# Fitting a minibinder to the helices of ribonuclease VapC

The surface of ribonuclease VapC covered by this minibinder is built mostly from helices, with a few loop residues between them. It mixes hydrophobic side chains with polar and charged ones, many of them acidic. The target comes from the Terrabacteria group, and the binder is a helical protein of 94 residues.

Target sequence: MGAQLSVQLLLDNSAFVRLASPALRERRSQEIADALEQRLIGVCLPFLLEAGYSARSADDHDELLRELMALPMLHIDTEVERRAVDAQRQLARAGHHRLPPVDLMIAALADRHRVGVLHYDSDYDVLATRTDLRFASIWLARRGSL

Starting binder: SETRELARRAVERALKENRRGFFRFLKEAGLLDEDGDDDGTTVEEVLESAIGRMSPEADERARRVAQEMFASGSISRLLVFLINPLINALARLQ

The predicted pose of the binder on its target:
Amino acid sequence: MGAQLSVQLLLDNSAFVRLASPALRERRSQEIADALEQRLIGVCLPFLLEAGYSARSADDHDELLRELMALPMLHIDTEVERRAVDAQRQLARAGHHRLPPVDLMIAALADRHRVGVLHYDSDYDVLATRTDLRFASIWLARRGSL
Amino acid sequence: SETRELARRAVERALKENRRGFFRFLKEAGLLDEDGDDDGTTVEEVLESAIGRMSPEADERARRVAQEMFASGSISRLLVFLINPLINALARLQ
């Protein structure tokens, strides 16, 4: 029986833009490459749109989205929508209401599917500690090393 | 060897991700003959060519070419990510 791949980490743009960094340690690169090959790293619409926002031309956008949409995709439903708004309310009460909407939606989706978020952005540590969203906040590399 | 196996896997992953972009990189880096049939070229043929062409000068050129192609948008961030382990492994096989 072959293992059916399932998503364990949602990819955030902060990690994605740093994948090609020469400072990323070789062991970490191998771990991420293995996870990509095993289809353990997925994408979602807010991430796709944020990555596409940075494209410099229509051709660049087409190639970027084709590559990213080949990864497993997790879809936002009404429960994710409700949880994202509720998490923003929790952040507002804790003094952090200004976190980017994309980060909120990715974290809420990770909570919905009980998966982690692969990132390089301390906002996910805030989301993991200051809301009742339950997801693993996974840094691409040690903070400050990239 | 373990390093050769790492290089072979890196070639496989890069070909699966973006065959056309990877062949363009290999040719611009001097790691593959420009006159070959890209569609008929196997993983082992790529690996043998790259090992045979690697040198300290080719290592430097490959890294520069990958960075230039990434910066210009010629190859994607994902492809560069998959190319880096290959360059590292080839340098170690020297």

All structures and outcomes here are computed rather than measured, so real binding may differ. Each variant is compared with the parent, meaning the best design so far.

## Helix 5 and the loop before it

What happens with p.Gly73Asp + p.Phe81Arg, which add charges to the loop and to helix 5?

Prediction: The variant is expected to bind more weakly. In the parent, binder Gly73 only grazes target Arg56, while binder Phe81 rests against target Leu19, Leu24, Ser29, Ile32, Ala33 and Leu36. Arginine's charge probably suits that largely hydrophobic patch poorly, but the variant has no reliable pose, and neither replacement can be blamed alone.

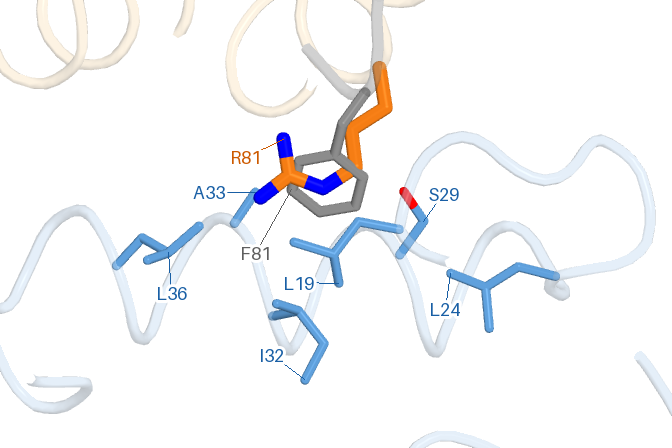
The p.Phe81Arg site, with the old side chain in gray, the new one in orange and target residues, including Leu19, Leu24, Ile32 and Leu36, in blue. The close-ups each come from a single predicted structure, whose polar contacts are dashed; a bond that most other predictions lack is treated as absent in the text.

What does p.Asn88Phe do, further along helix 5?

Prediction: Binding is modelled as essentially unchanged. Binder Asn88 hardly reaches target Glu26, whereas the phenylalanine lies against it. Elsewhere, binder Arg9 loses its salt bridge to target Asp34. A ring beside a charged side chain may offer little hydrophobic benefit, and the parent stays.

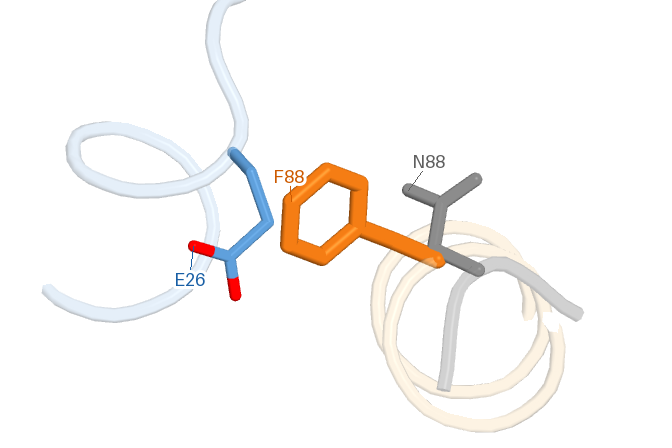
The p.Asn88Phe replacement beside target Glu26.

## Helices 1 and 5 against the target

How does p.Arg13Tyr, in helix 1, affect the design?

Prediction: Weaker binding is expected. Binder Arg13 leans on target Ala33 and Asp34 and forms salt bridges with Asp34 and Glu37. Tyrosine has no positive charge to offer those carboxylates, and its rigid ring may fit awkwardly, although its placement is too uncertain to tell.

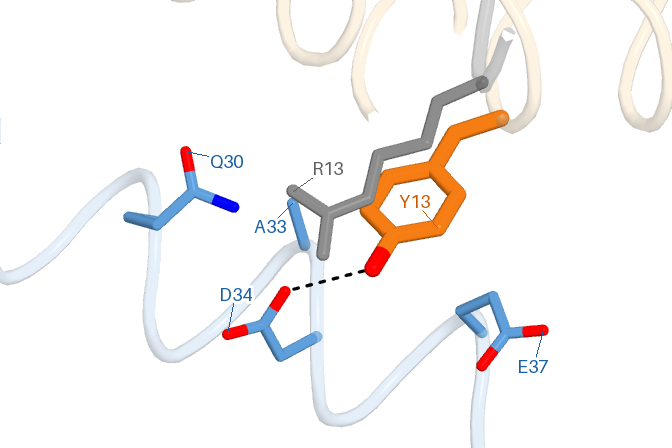
The p.Arg13Tyr replacement with target Gln30, Ala33, Asp34 and Glu37.

What about p.Gly73Glu + p.Leu78Phe, on either side of the start of helix 5?

Prediction: This pair is predicted to bind more weakly. The parent's Gly73 lies just within reach of target Arg56, and its Leu78 sits against target Phe16. No dependable complex emerges for the variant. The larger ring could crowd the interface, or the loop could miss glycine's flexibility, and the result cannot separate these explanations.

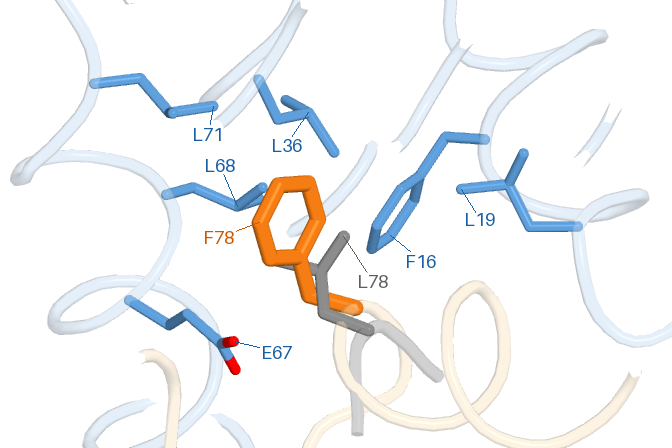
The p.Leu78Phe replacement among target residues including Phe16, Leu19 and Leu36.

Back on helix 1, how does p.Arg13Val fare?

Prediction: It is expected to bind more weakly than the parent. Valine is short and nonpolar, so it cannot reproduce arginine's salt bridges to target Asp34 and Glu37, and the variant cannot be placed with confidence. Together with the tyrosine result, this suggests that the position prefers a flexible side chain with a polar tip.

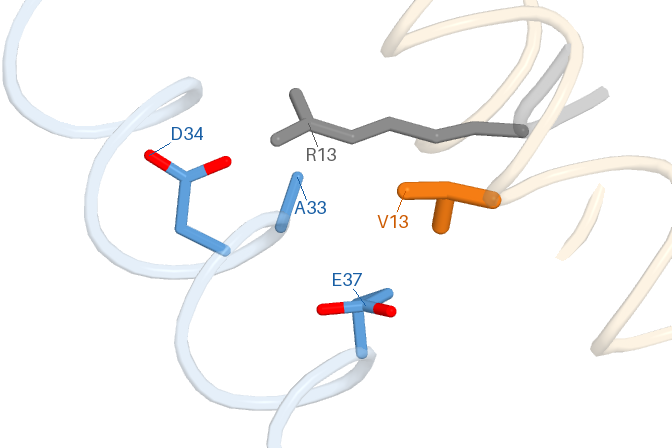
The p.Arg13Val replacement near target Ala33, Asp34 and Glu37.

One turn further along, what follows from p.Glu17Asp?

Prediction: The computed binding is weaker. Binder Glu17 sits close to target Glu67, bringing negative charges together. Aspartate shortens the side chain but keeps the charge, so any repulsion may persist. With no trustworthy pose for the variant, the contacts do not explain why it falls below glutamate.

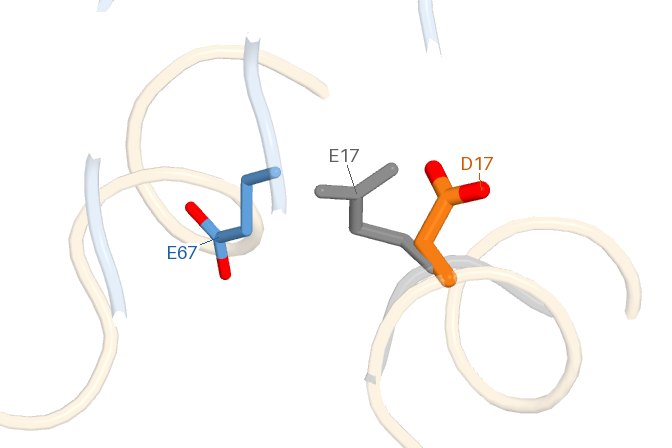
The p.Glu17Asp variant laid onto the parent's pose, beside target Glu67.

What does p.Phe81Asn do on its own in helix 5?

Prediction: The design is predicted to bind more weakly. A small amide replaces the ring that covers the patch around target Leu19, Leu24, Ile32 and Leu36, and the binder's position becomes uncertain. This parent appears to depend on the ring's hydrophobic contact, or to tolerate an amide there poorly.

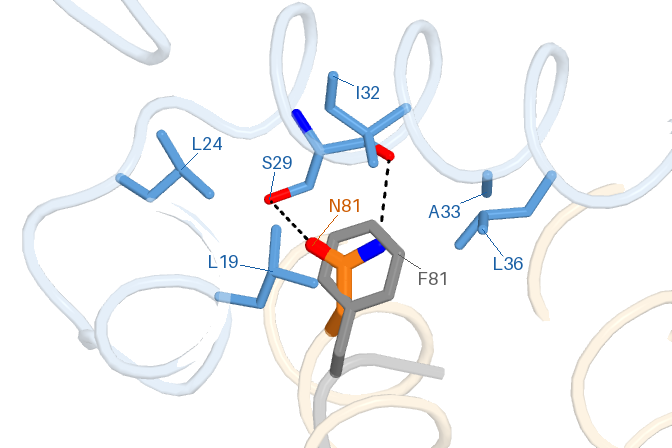
The p.Phe81Asn replacement facing target Leu19, Leu24, Ser29, Ile32, Ala33 and Leu36.

How does the design respond to p.Glu17Val in helix 1?

Prediction: It is predicted to bind far more tightly. Where the binder's glutamate holds a like charge near target Glu67, valine settles against that residue. Binder Asn18 also gains packing and a hydrogen bond with target Glu67, and binder Arg24 forms a salt bridge with target Glu63, although binder Arg9 loses its bridge to target Asp34.

Removing the repulsion plausibly lets this part of the binder engage the acidic surface, which aspartate would not allow. This variant becomes the parent.

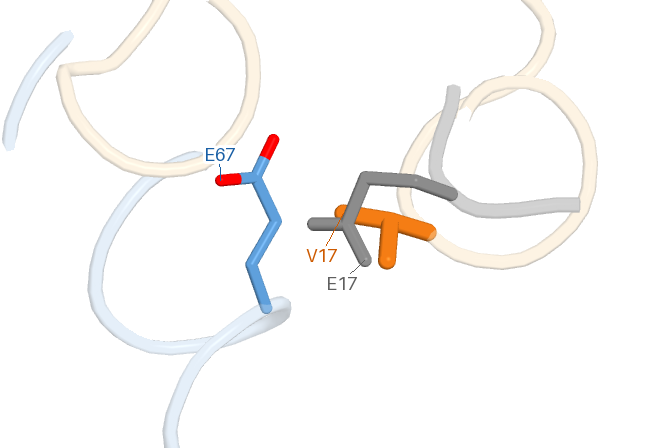
The p.Glu17Val replacement next to target Glu67.

What is the effect of p.Leu82Trp, which enlarges a side chain in helix 5?

Prediction: Much weaker binding is expected. Binder Leu82 only brushes target Ala33, while tryptophan presses against Ala33 and Leu36. However, binder Arg13 loses its hydrogen bond to target Gln30 and its packing against Ala33 and Asp34. The bulky indole and the arginine may be competing for space, so a gain at one position comes at a neighbor's expense.

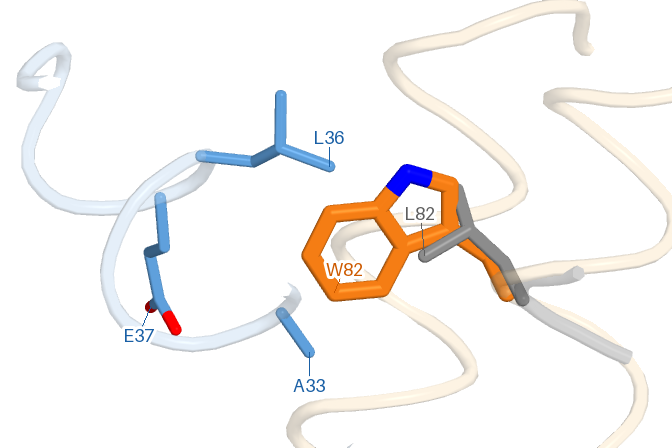
The p.Leu82Trp replacement with target Ala33, Leu36 and Glu37.

## Helix ends and adjoining loops

What happens when p.Val17Lys + p.Arg77Tyr alter helices 1 and 5 together?

Prediction: The variant is modelled as binding far more weakly. In the parent, binder Val17 touches target Glu67, while binder Arg77 lies across target Phe16 and Val17 and hydrogen bonds to the latter's backbone. Lysine might seem a natural partner for Glu67, but there is no reliable pose to show such a pairing. Either replacement, or both, could be responsible.

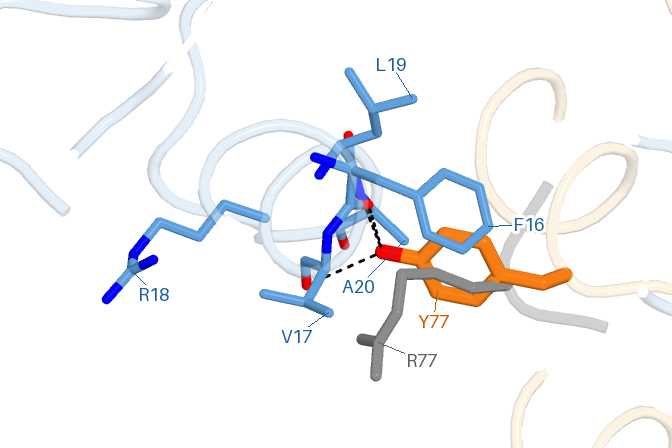
The p.Arg77Tyr replacement beside the target stretch from Phe16 to Ala20.

And what of p.Asn18Tyr + p.Arg77Tyr, where the first replacement falls in the loop after helix 1?

Prediction: Here too, the expected binding is much weaker. The parent's Asn18 hydrogen bonds to target Glu63 and Glu67, an arrangement that a large phenol would struggle to copy. The new contacts cannot be assigned with confidence. Tyrosine at binder position 77 is common to this variant and the previous one, which makes it a suspect, but neither isolates it.

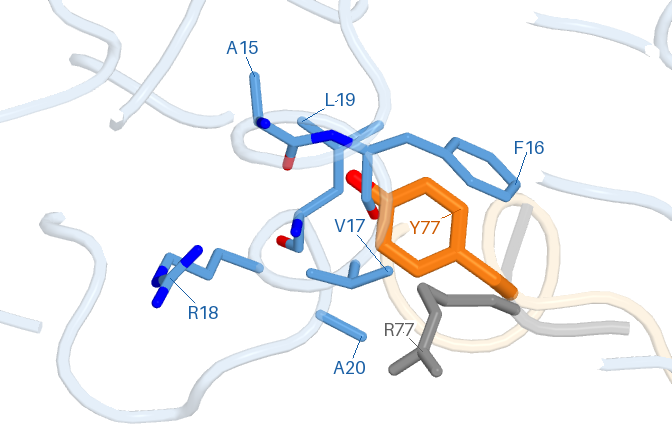
The p.Arg77Tyr site, with the variant laid onto the parent's pose beside target Ala15 through Ala20.

How does p.Ile75Lys play out in the loop before helix 5?

Prediction: The binder is expected to hold on far more weakly. Its Ile75 scarcely meets target Arg56, whereas lysine reaches target Asp60 and forms a salt bridge. Other contacts appear too, including a hydrogen bond from the backbone of binder Leu78 to target Glu67.

Meanwhile, hydrogen bonds disappear between binder Ser76 and target Glu67, between the backbone of binder Phe70 and target Arg56, and between binder Arg77 and the backbone of target Val17. The new charge pair may pull the loop out of a more favorable arrangement.

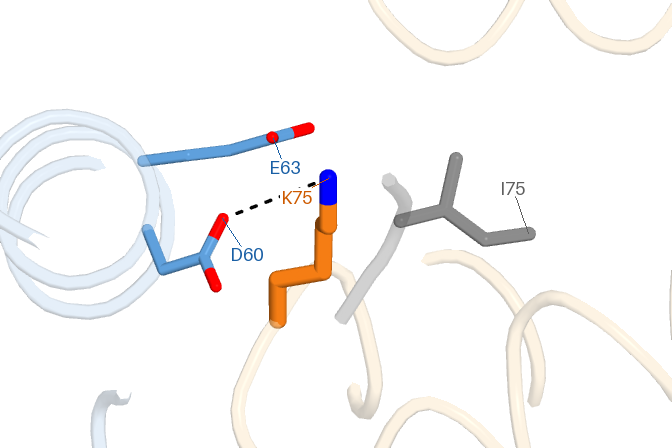
The p.Ile75Lys replacement near target Asp60 and Glu63, with the parent laid onto the new pose.

What comes of p.Arg77Pro at the start of helix 5?

Prediction: Tighter binding is predicted. Proline keeps the contact with target Phe16 and Val17, though it gives up arginine's hydrogen bond. Binder Phe70 now rests on target Ala20, binder Gln67 hydrogen bonds to that alanine's backbone, and binder Arg9 pairs with target Glu37. In exchange, binder Arg13 loses its hydrogen bond to target Gln30 and its packing on Asp34, and binder Phe70 loses its backbone bond to target Arg56.

Proline often suits the first turn of a helix, and here it may steady the backbone while offering a compact nonpolar surface. It joins binder Val17 in the new parent.

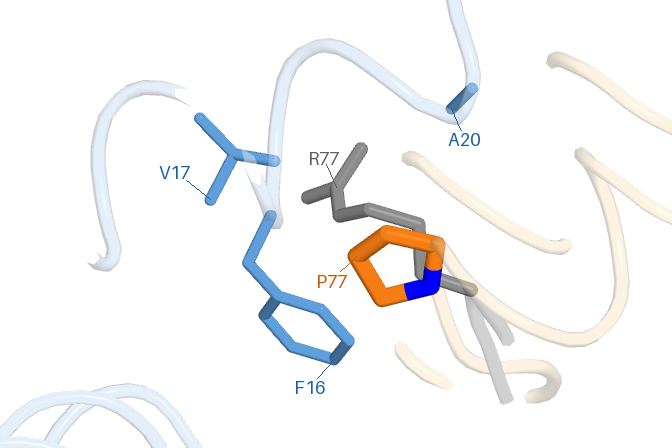
The p.Arg77Pro replacement against target Phe16, Val17 and Ala20.

## Around target Ala33 and Leu36

What do the smaller side chains of p.Ser72Ala + p.Phe81Ser do in helices 4 and 5?

Prediction: The computed binding stays about level. Binder Ser72 skims target Arg56 and Asp60, and alanine skims only Arg56. Binder Ser81 retains just target Leu19 from the ring's broad patch, while binder Leu78 picks up target Leu36.

This is surprising after the asparagine result at position 81. The current parent may rely less on the ring, or its Leu78 or the new alanine may compensate, but the contacts do not settle the matter. Neither replacement is kept.

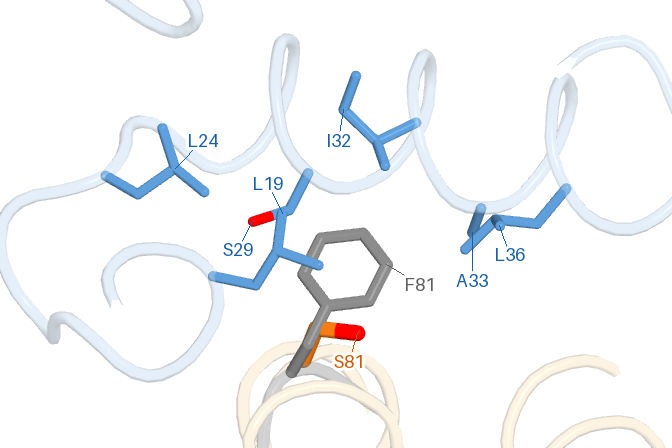
The p.Phe81Ser replacement with target residues including Leu19, Leu24, Ile32 and Leu36.

How do p.Arg13Gln + p.Leu82Trp behave together, across helices 1 and 5?

Prediction: The pair is expected to bind more tightly. Binder Arg13 touches target Ala33 and forms salt bridges with Asp34 and Glu37, whereas glutamine lies against Glu37 and hydrogen bonds to it. Binder Trp82 takes up the contact with Ala33, where leucine has no consistent partner. Binder Arg9 gains a salt bridge to target Asp34, and binder Leu78 meets target Leu36.

Tryptophan alone is strongly unfavorable in an earlier parent, so glutamine may be making room for it while preserving a polar contact. Binder Pro77 has also arrived since then, and neither replacement can take sole credit. Both are carried forward.

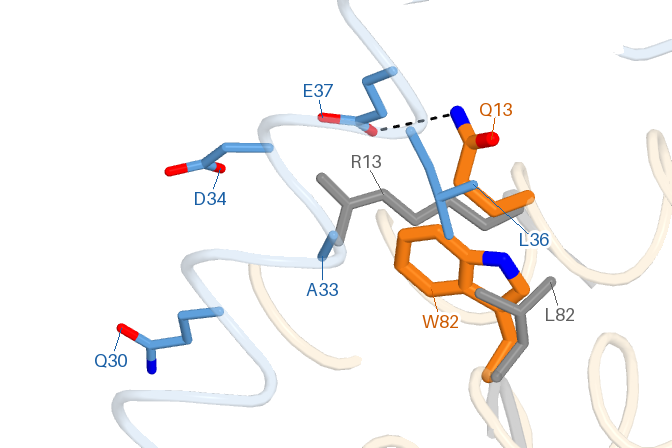
The p.Arg13Gln + p.Leu82Trp replacements with target Gln30, Ala33, Asp34, Leu36 and Glu37.

What is the outcome of p.Leu78His, early in helix 5?

Prediction: This variant is predicted to bind much more weakly. Binder Leu78 makes a hydrophobic contact with target Leu36 in the parent, and histidine yields no convincing pose. Its flat, polar ring probably matches this nonpolar site less well than leucine does, and the parent is retained.

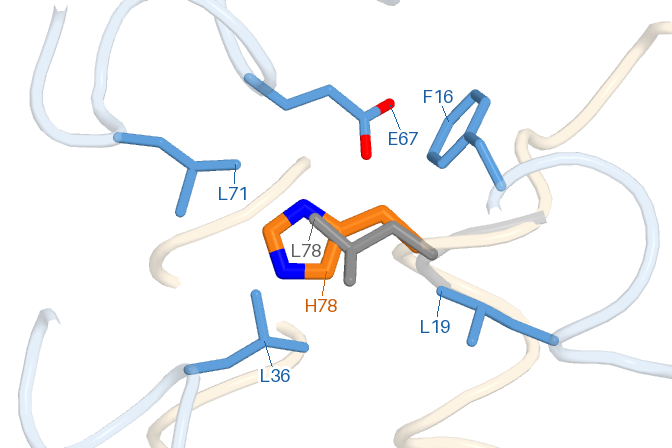
The p.Leu78His replacement among target Phe16, Leu19, Leu36, Glu67 and Leu71.

## The whole interface

The best design overall carries p.Arg13Gln + p.Glu17Val + p.Arg77Pro + p.Leu82Trp. It is predicted to bind far more tightly than the starting binder, and its interface is modelled with confidence.

Final binder: SETRELARRAVEQALKVNRRGFFRFLKEAGLLDEDGDDDGTTVEEVLESAIGRMSPEADERARRVAQEMFASGSISPLLVFWINPLINALARLQ

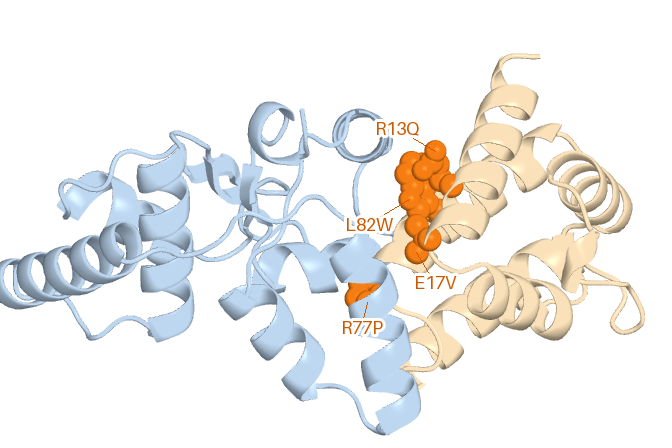
The final complex, with the target in pale blue, the binder in pale orange and side chains that differ from the start as orange spheres.

Along helix 5, the predictions favor a nonpolar face. Binder Pro77 sits on target Phe16 and Val17, binder Leu78 on target Leu36, and binder Val80 on target Ala20. Binder Phe81 covers the patch around target Leu19 and Ile32, although serine is tolerated there in one later combination. Histidine at binder position 78 is disfavored, and aromatic rings at position 77 or 78 generally call for caution, with the evidence for tyrosine and phenylalanine coming only from paired replacements.

Facing target Glu63 and Glu67, the predictions favor a small nonpolar residue over an acidic one at binder position 17, supported by hydrogen bonds from binder Asn18 and Ser76 and a salt bridge from binder Arg24. Target Asp34 and Glu37 appear to suit flexible basic or polar partners, such as binder Arg9 and Gln13. Binder Trp82 is favored in the design with Gln13, but disfavored in the one with Arg13. Lysine at binder position 75 is also best avoided in these models, where its new salt bridge comes with the loss of nearby hydrogen bonds.